# Minibinder mutations against a VOC family protein

Target, a VOC family protein: MKEFNAYLNFSGNCRQAMEFYAKCLDADVQIMPFSQGPMEVTPETKDMVLHSRLSKGDQVIMASDCPPGTPMTVGNNVSICINCESRDEVDKFFGSLGEKGNVILPVQDMFWGAYFGMLTDQFGINWMLNFETPKAS

Starting binder: SARRRLIRRIARFLRSLQRQLNEIEGVDYDFDLNDDDDDDEVDEEVDAVLAGVSREDLKGMFFNYLRILLILRAAEQ

Predicted complex (target, then binder):
């Protein structure tokens, strides 16, 4: 196995979501609009996303908007976990990703030494923010 | 129907993606989409855009739009 990559589907707000993640995570985003693909471009669809790529270092998340008329269900059973480099990074990402979202578990110390929180963002994506303090051997 | 037109457009896009992936990989695969037979049309503007897209992005798009095609076909039944 080389790596895991998430692919996210949205219902018309993919551009807003991906630009938001780029800002929150200090990451790069590239967007291809519907006009570069096969779908009919209307006032409703002109700003929809054919394909997008969020990248930070070697890490990549891809996303797009489902064409209108595609059945889609938003669930609560999948989360993306960000393993942060510090407690400060957990607080920063939790605060920014959680803007206009819902806190599921406030950031707190877990009994095994992790600094951890869970949220659902304003676009319906579930996030976990985690930092484990390196243990002295 | 609107759904059938969308299915046809997505299948055409998947063939564009396949052409570009075959070019990059140096192969001649023909993935069977089980679609209608009027689909030899080439959208040259789409193909030109795809020529500049990375291998990883082309594969991501192919899998995503194949998934969407399968979802749309299942909804017809």
């Amino acid at each position: 196995m080389k790596e895991f990559n998430a692919y996210l589907n949205f219902s018309g707000n993919c551009r807003q979501a991906m630009e938001f993640y780029a800002k929150c995570l200090d990451a790069d985003v590239q967007i291809m609009p519907f006009s570069q693909g096969p779908m009919e471009v209307t006032p409703e669809t002109k700003d929809m996303v054919l394909h997008s790529r969020l990248s930070k270092g070697d890490q990549v998340i891809m996303a797009s908007d489902c064409p209108p008329g595609t059945p889609m269900t938003v669930g609560n059973n999948v989360s993306i976990c960000i393993n942060c480099e510090s407690r400060d990074e957990v607080d920063k990402f939790f605060g920014s990703l959680g803007e206009k979202g819902n806190v599921i578990l406030p950031v707190q110390d877990m009994f095994w030494g992790a600094y951890f929180g869970m949220l659902t963002d304003q676009f319906g994506i579930n996030w976990m923010l985690n930092f484990e303090t390196p243990k002295a051997s | 129907s609107a759904r059938r037109r969308l299915i046809r457009r997505i299948a055409r896009f998947l063939r564009s993606l396949q052409r570009q992936l075959n070019e990059i990989e140096g192969v001649d695969y023909d993935f069977d989409l089980n679609d209608d037979d009027d689909d030899d049309e080439v959208d040259e503007e789409v193909d030109a855009v795809l020529a500049g897209v990375s291998r990883e992005d082309l594969k991501g798009m192919f899998f995503n739009y194949l998934r969407i095609l399968l979802i749309l076909r299942a909804a017809e039944q």

All structures here, and all gains, losses and ties, were computed rather than measured.

## I68L/I71K/A75I

I68L/I71K/A75I left predicted binding about the same, so the starting binder remained the baseline. On binder helix 3, L68 kept the contact with target P67 and added T70. K71 hydrogen-bonded to the backbone of target P71, and I75 rested against that proline. These extra contacts brought no clear benefit.

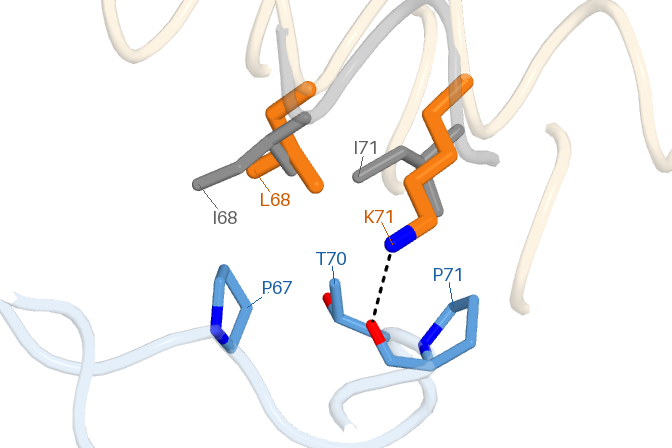
I68L/I71K beside target P67, T70 and P71, with old side chains gray, new ones orange and target residues blue. Dashes in these pictures mark polar contacts in a single prediction; the text counts only contacts that most of the models share.

## F13V/I68W

The predicted outcome of F13V/I68W was a large loss, with no reliable placement on the target. Binder F13, on helix 1, had covered target P38 and L50, while I68 had met target P67. Valine may have been too small, or tryptophan too bulky.

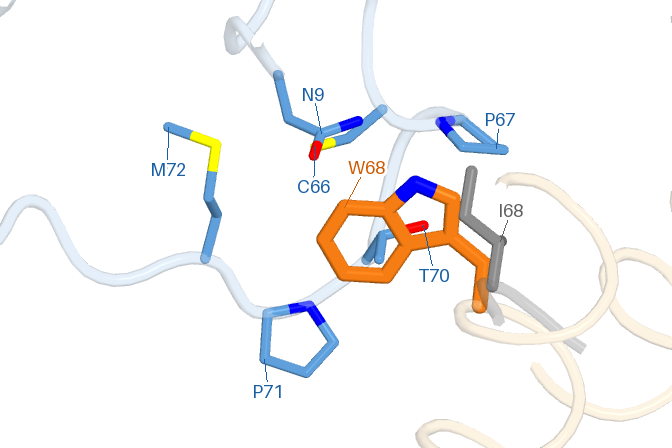
I68W near target C66, P67, T70 and P71.

## V46Q/D57Y

The V46Q/D57Y variant lost much of its predicted affinity, and its bound position was uncertain. V46, on binder helix 2, had lain against target G37. D57, on helix 3, had hydrogen-bonded to target H51 and formed a salt bridge with R53. Tyrosine lacks the charge for that bridge, a plausible cause, though V46Q may have contributed.

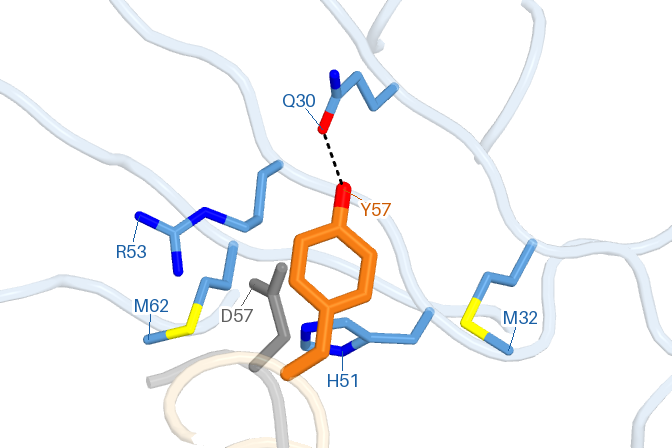
D57Y near target M32, H51 and R53.

## V49D/M61Y

Modelled binding after V49D/M61Y fell far below the baseline, leaving no dependable complex. Binder V49 had touched target Q36, and M61 had fitted against target M32 and H51. Either burying a charge or replacing flexible methionine with a rigid ring could have been costly.

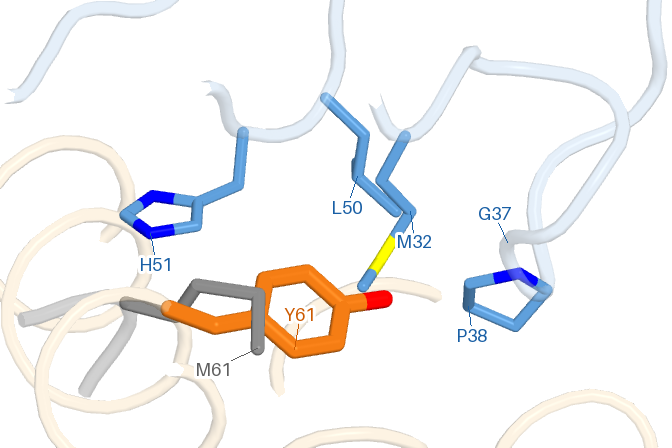
M61Y near target M32, L50 and H51.

## V46M/A75T

Model output for V46M/A75T showed essentially unaltered binding. Binder M46 extended from target G37 to P38, T75 sat closer against target P71, and binder L72 picked up target T70. There seemed to be room for a longer side chain at 46, but no evident reward.

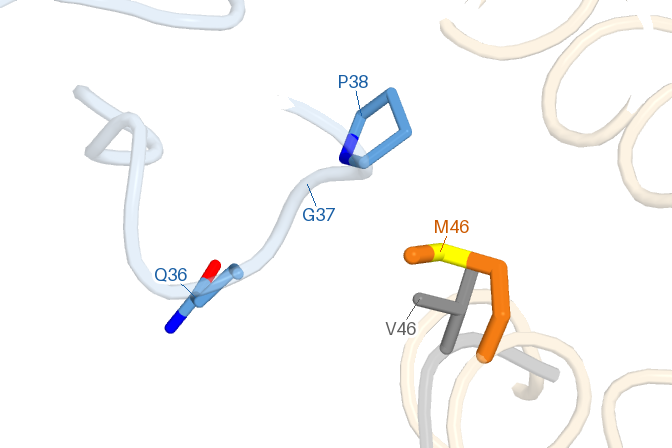
V46M beside target Q36, G37 and P38.

## E56H/D57V/I71V

E56H/D57V/I71V sharply weakened predicted binding, and the binder could not be positioned with confidence. Binder E56 had only grazed target R53 and M62, and I71 had leaned on target P71. As in the earlier D57Y variant, the carboxylate that engaged target H51 and R53 was gone, making D57V the leading suspect.

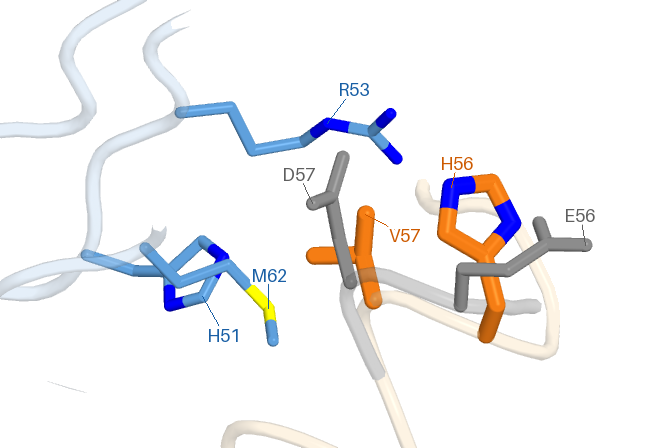
D57V/E56H near target H51, R53 and M62.

## Y65W/L72H

The predicted outcome of Y65W/L72H was an improvement, and it became the baseline. On binder helix 3, W65 retained tyrosine's contacts with target M39 and L50, including the hydrogen bond to the L50 backbone, and also reached F34 and P67. The larger ring probably filled this hydrophobic patch better.

H72 hydrogen-bonded to target T70, which leucine had hardly reached, so either mutation could have helped. Binder R67 also gained a hydrogen bond to target N9, and I68 met target C66.

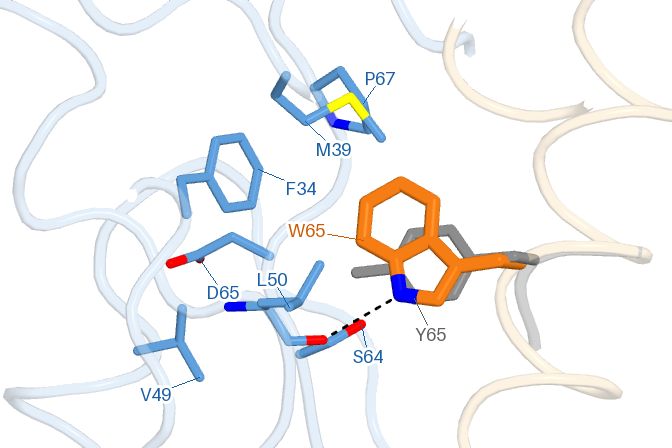
Y65W among target F34, M39, L50 and P67.

## L6W/F13L

The L6W/F13L variant gained predicted affinity and was carried forward. On binder helix 1, L6 had touched target M39 and P67, whereas W6 also spread over F34, E40, T45 and P68. L13 preserved phenylalanine's contacts with target P38 and L50, suggesting that the broad tryptophan ring supplied the gain. Binder R5 also formed a salt bridge with target E40, and R12 met target P38.

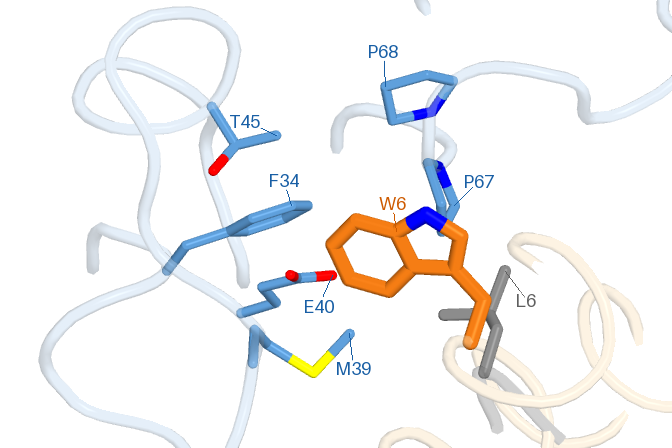
L6W among target F34, M39, E40, T45, P67 and P68.

## R9N/W65H

Per the model, binding after R9N/W65H dropped steeply. Binder N9 traded arginine's hydrogen bond to the target P38 backbone for one to the E40 backbone. H65 still bonded to the target L50 backbone but lost the packing against F34, M39, L50 and P67. That hydrogen bond apparently could not substitute for a large hydrophobic ring.

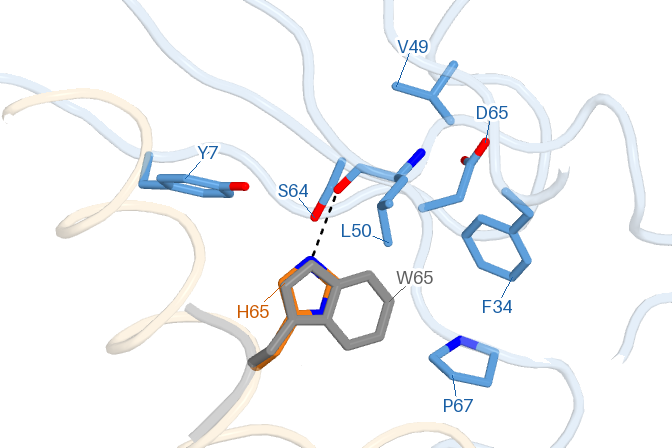
W65H near target F34, L50 and P67.

## R9S/R12M/N64F

Model output for R9S/R12M/N64F indicated little change in binding, and the baseline stood. Binder S9 kept only the contact with target M39, and M12 took over arginine's contact with target P38. On helix 3, F64 replaced asparagine's hydrogen bonds to target Y7, N9 and S64 with packing against them. Those bonds may have been dispensable, or gains and losses may have cancelled.

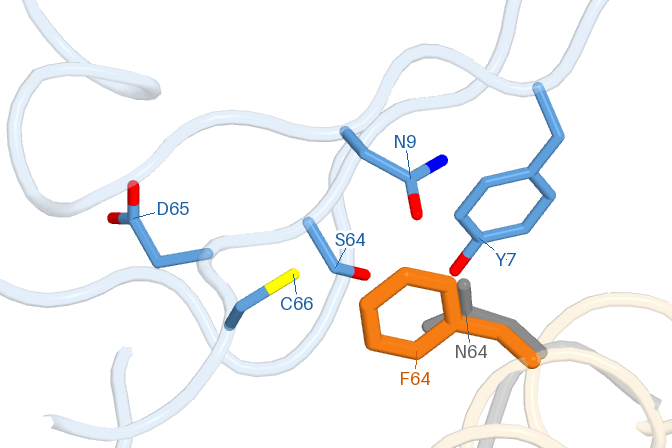
N64F beside target Y7, N9 and S64.

## W6L/L13F/I71E

W6L/L13F/I71E greatly weakened predicted binding. Binder L6 held only target P67 from tryptophan's wide footprint, while F13 covered target P38 and L50 as leucine had. E71 largely withdrew from target P71. Undoing the helix 1 gain likely mattered, although the new charge may have added to the loss.

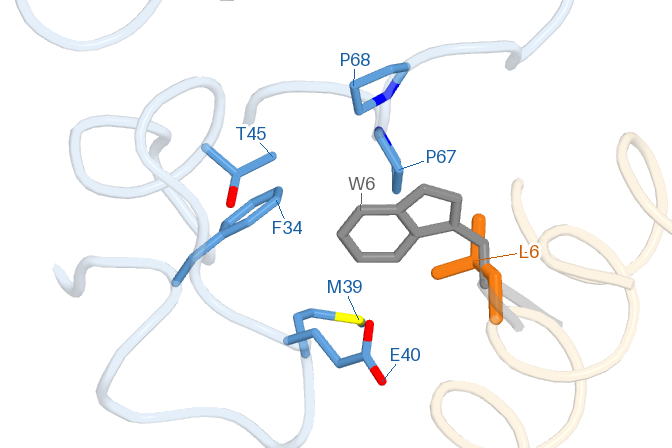
W6L among target F34, M39, E40, T45, P67 and P68.

## M61I/R67Y

The predicted outcome of M61I/R67Y was a loss. Binder I61 still met target M32 and H51 but, shorter and branched, no longer reached L50 as methionine did in the baseline. Y67 gave up arginine's hydrogen bond to target N9. Either change could explain the decline.

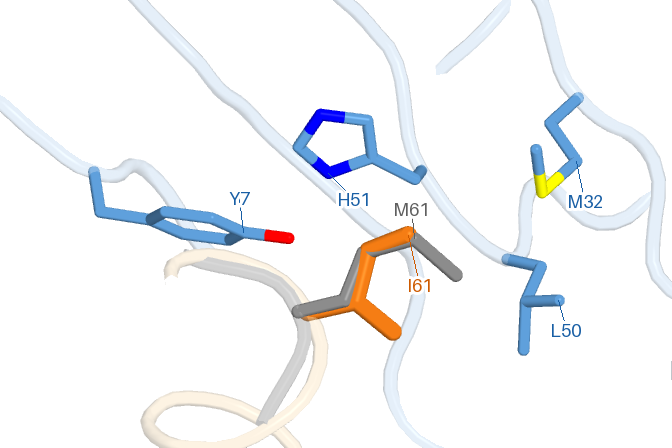
M61I near target M32, L50 and H51.

## W6I/R9W/W65N

The W6I/R9W/W65N variant suffered a large drop in predicted affinity. Binder I6 retained only target P67, and N65 made no lasting contact. W9 lay across target F34, P38, M39, L50 and P67, much of the vacated surface, yet a ring at this position did not make up for the original pair.

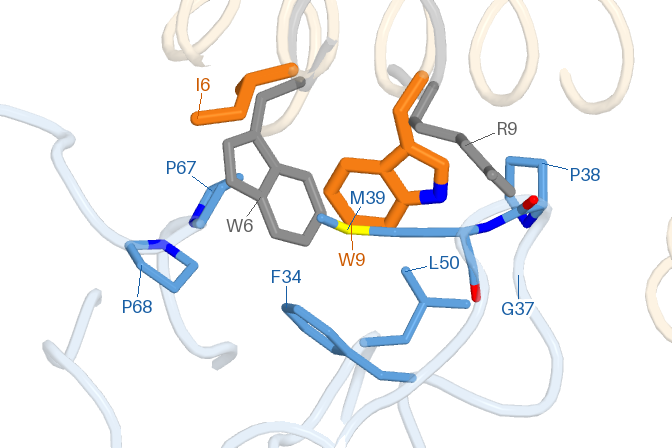
R9W/W6I near target F34, P38, M39, L50 and P67.

## R3Q/R9K

Modelled binding after R3Q/R9K moved downward. Binder position 3, on helix 1, only skimmed target G69 before and after. K9 lost arginine's hydrogen bond to the target P38 backbone and most of its contact with M39 and E40. The tolerated S9 variant also lacked that bond, so its loss alone did not explain this result.

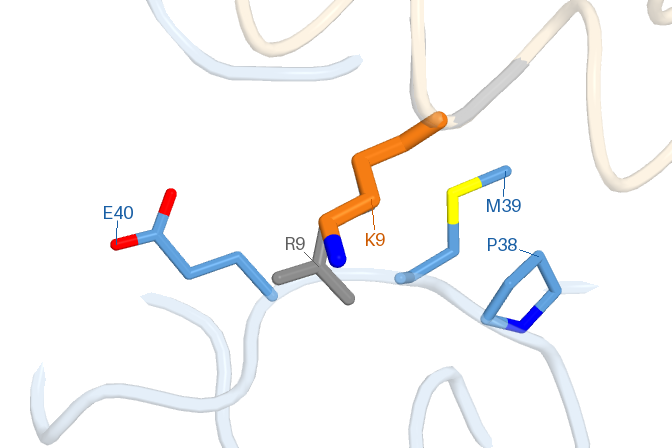
R9K beside target P38, M39 and E40.

## E56A/I71V

Model output for E56A/I71V showed binding about level with the baseline, which was kept. Binder A56, like glutamate, had little contact with target R53 and M62, and V71 stayed against target P71. This tolerance strengthened the case against D57V in the earlier E56H/D57V/I71V trial.

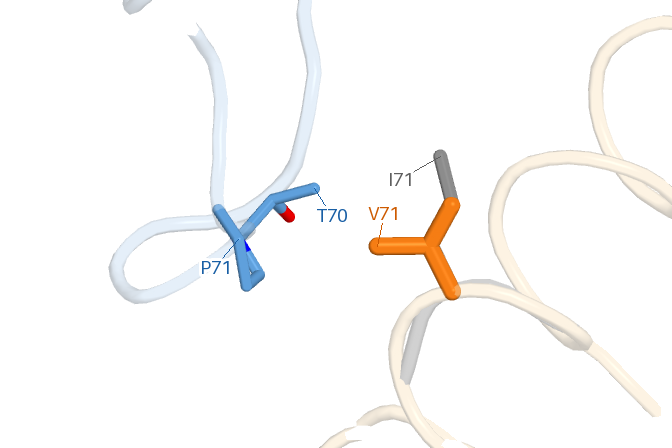
I71V beside target T70 and P71.

## W6L/W65Y

W6L/W65Y weakened predicted binding by a wide margin. Binder L6 again touched only target P67. Y65 kept target M39, L50 and the backbone hydrogen bond but lost F34 and P67. Binder R5 and R67 also lost their links to target E40 and N9. With nothing else mutated, this trial showed the joint value of the tryptophans.

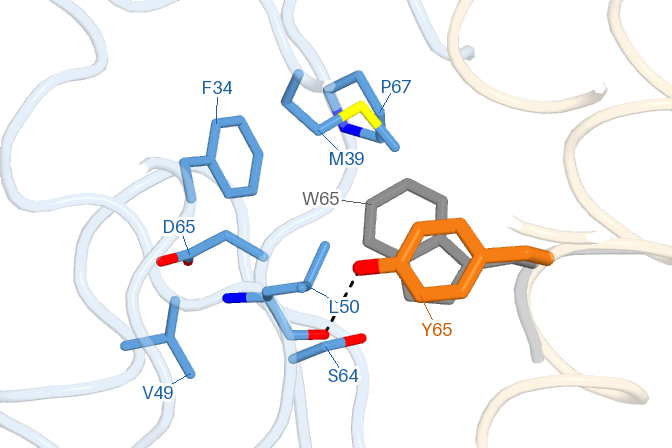
W65Y among target F34, M39, L50 and P67.

## V42L/E45R/L66S

The predicted outcome of V42L/E45R/L66S was an improvement, giving a new baseline. None of the replaced residues had touched the target consistently. On binder helix 2, the longer L42 reached target P38, and R45 donated a hydrogen bond to the target S35 backbone. S66, on helix 3, stayed off the interface. Extending the helix 2 contacts was the likeliest explanation, though no mutation was isolated.

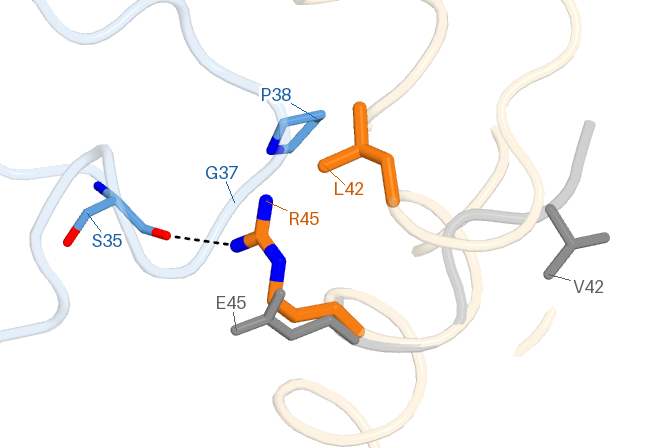
E45R/V42L beside target S35, G37 and P38.

## L13I/R45M

The L13I/R45M variant lost predicted affinity. Binder I13 kept leucine's contacts with target P38 and M39 and added L50. M45, whose side chain cannot donate a hydrogen bond, lost the link to target S35 and only brushed that region. This suggested a role for R45, although branched isoleucine may also have suited helix 1 less well.

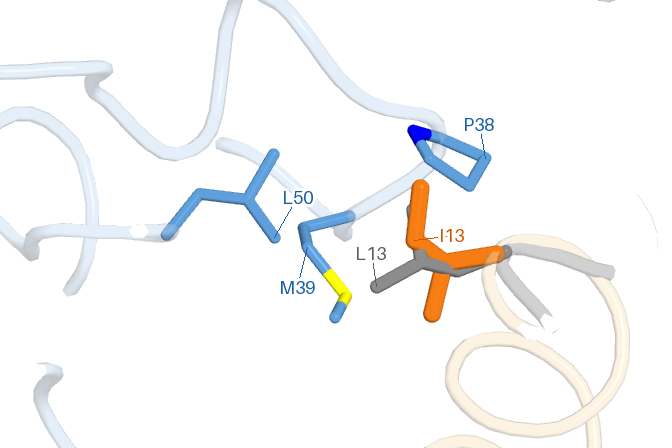
L13I beside target P38, M39 and L50.

## L33F/E44A/E56R

Per the model, binding after L33F/E44A/E56R moved neither up nor down appreciably, and the baseline stayed. Binder positions 33 (loop) and 44 (helix 2) remained away from the target. In this baseline, E56 paired with target R53 but sat near the like-charged E3. R56 instead paired with target E3 and touched M62, apparently an even exchange.

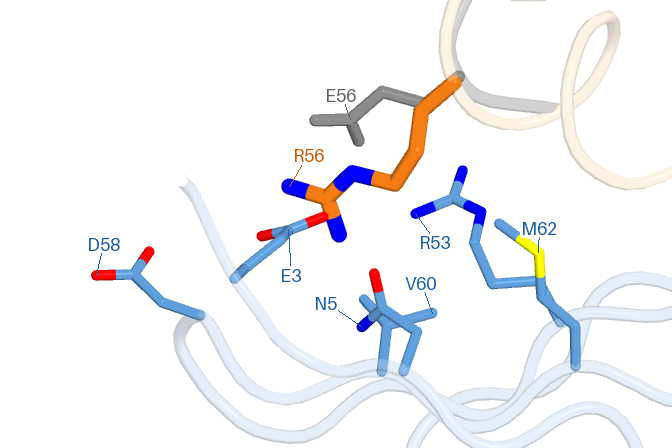
E56R near target E3, R53 and M62.

## Final design

The best design combined Y65W/L72H, L6W/F13L and V42L/E45R/L66S. Its predicted binding was far better than the starting binder's, with a confidently modelled interface.

Final binder: SARRRWIRRIARLLRSLQRQLNEIEGVDYDFDLNDDDDDDELDERVDAVLAGVSREDLKGMFFNWSRILLIHRAAEQ

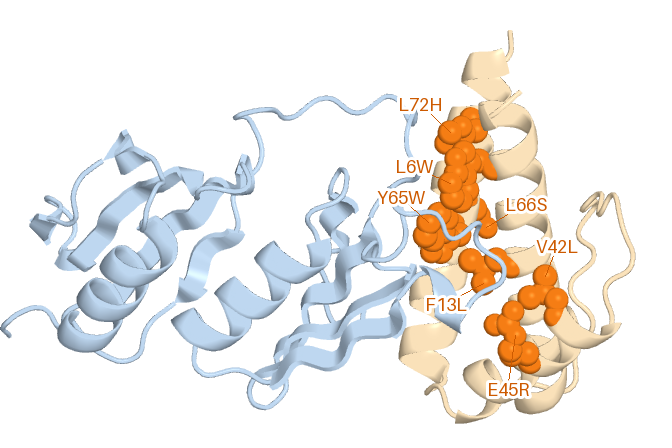
The final complex, with the target pale blue, the binder pale orange and side chains that differ from the start as orange spheres.

## What the predictions favored

Above all, the predictions favored tryptophan at binder positions 6 and 65, covering the hydrophobic surface around target F34, M39, L50 and P67. Every variant that shrank either residue fared far worse.

Other preferences were inferred from combined mutations. They included aspartate at binder 57 facing target H51 and R53, and flexible methionine at 61 against target M32 and L50. The favored rim had leucines at binder 13 and 42 beside target P38, with hydrogen-bonding R45 and H72 at target S35 and T70.

Binder positions 56, 64, 71 and 75 accepted some substitutions without benefit. Besides smaller residues at 6 and 65, the changes to avoid were removing the charge at 57 and, less certainly, V49D, M61Y, F13V and I68W, each seen only in a pair predicted to bind far worse.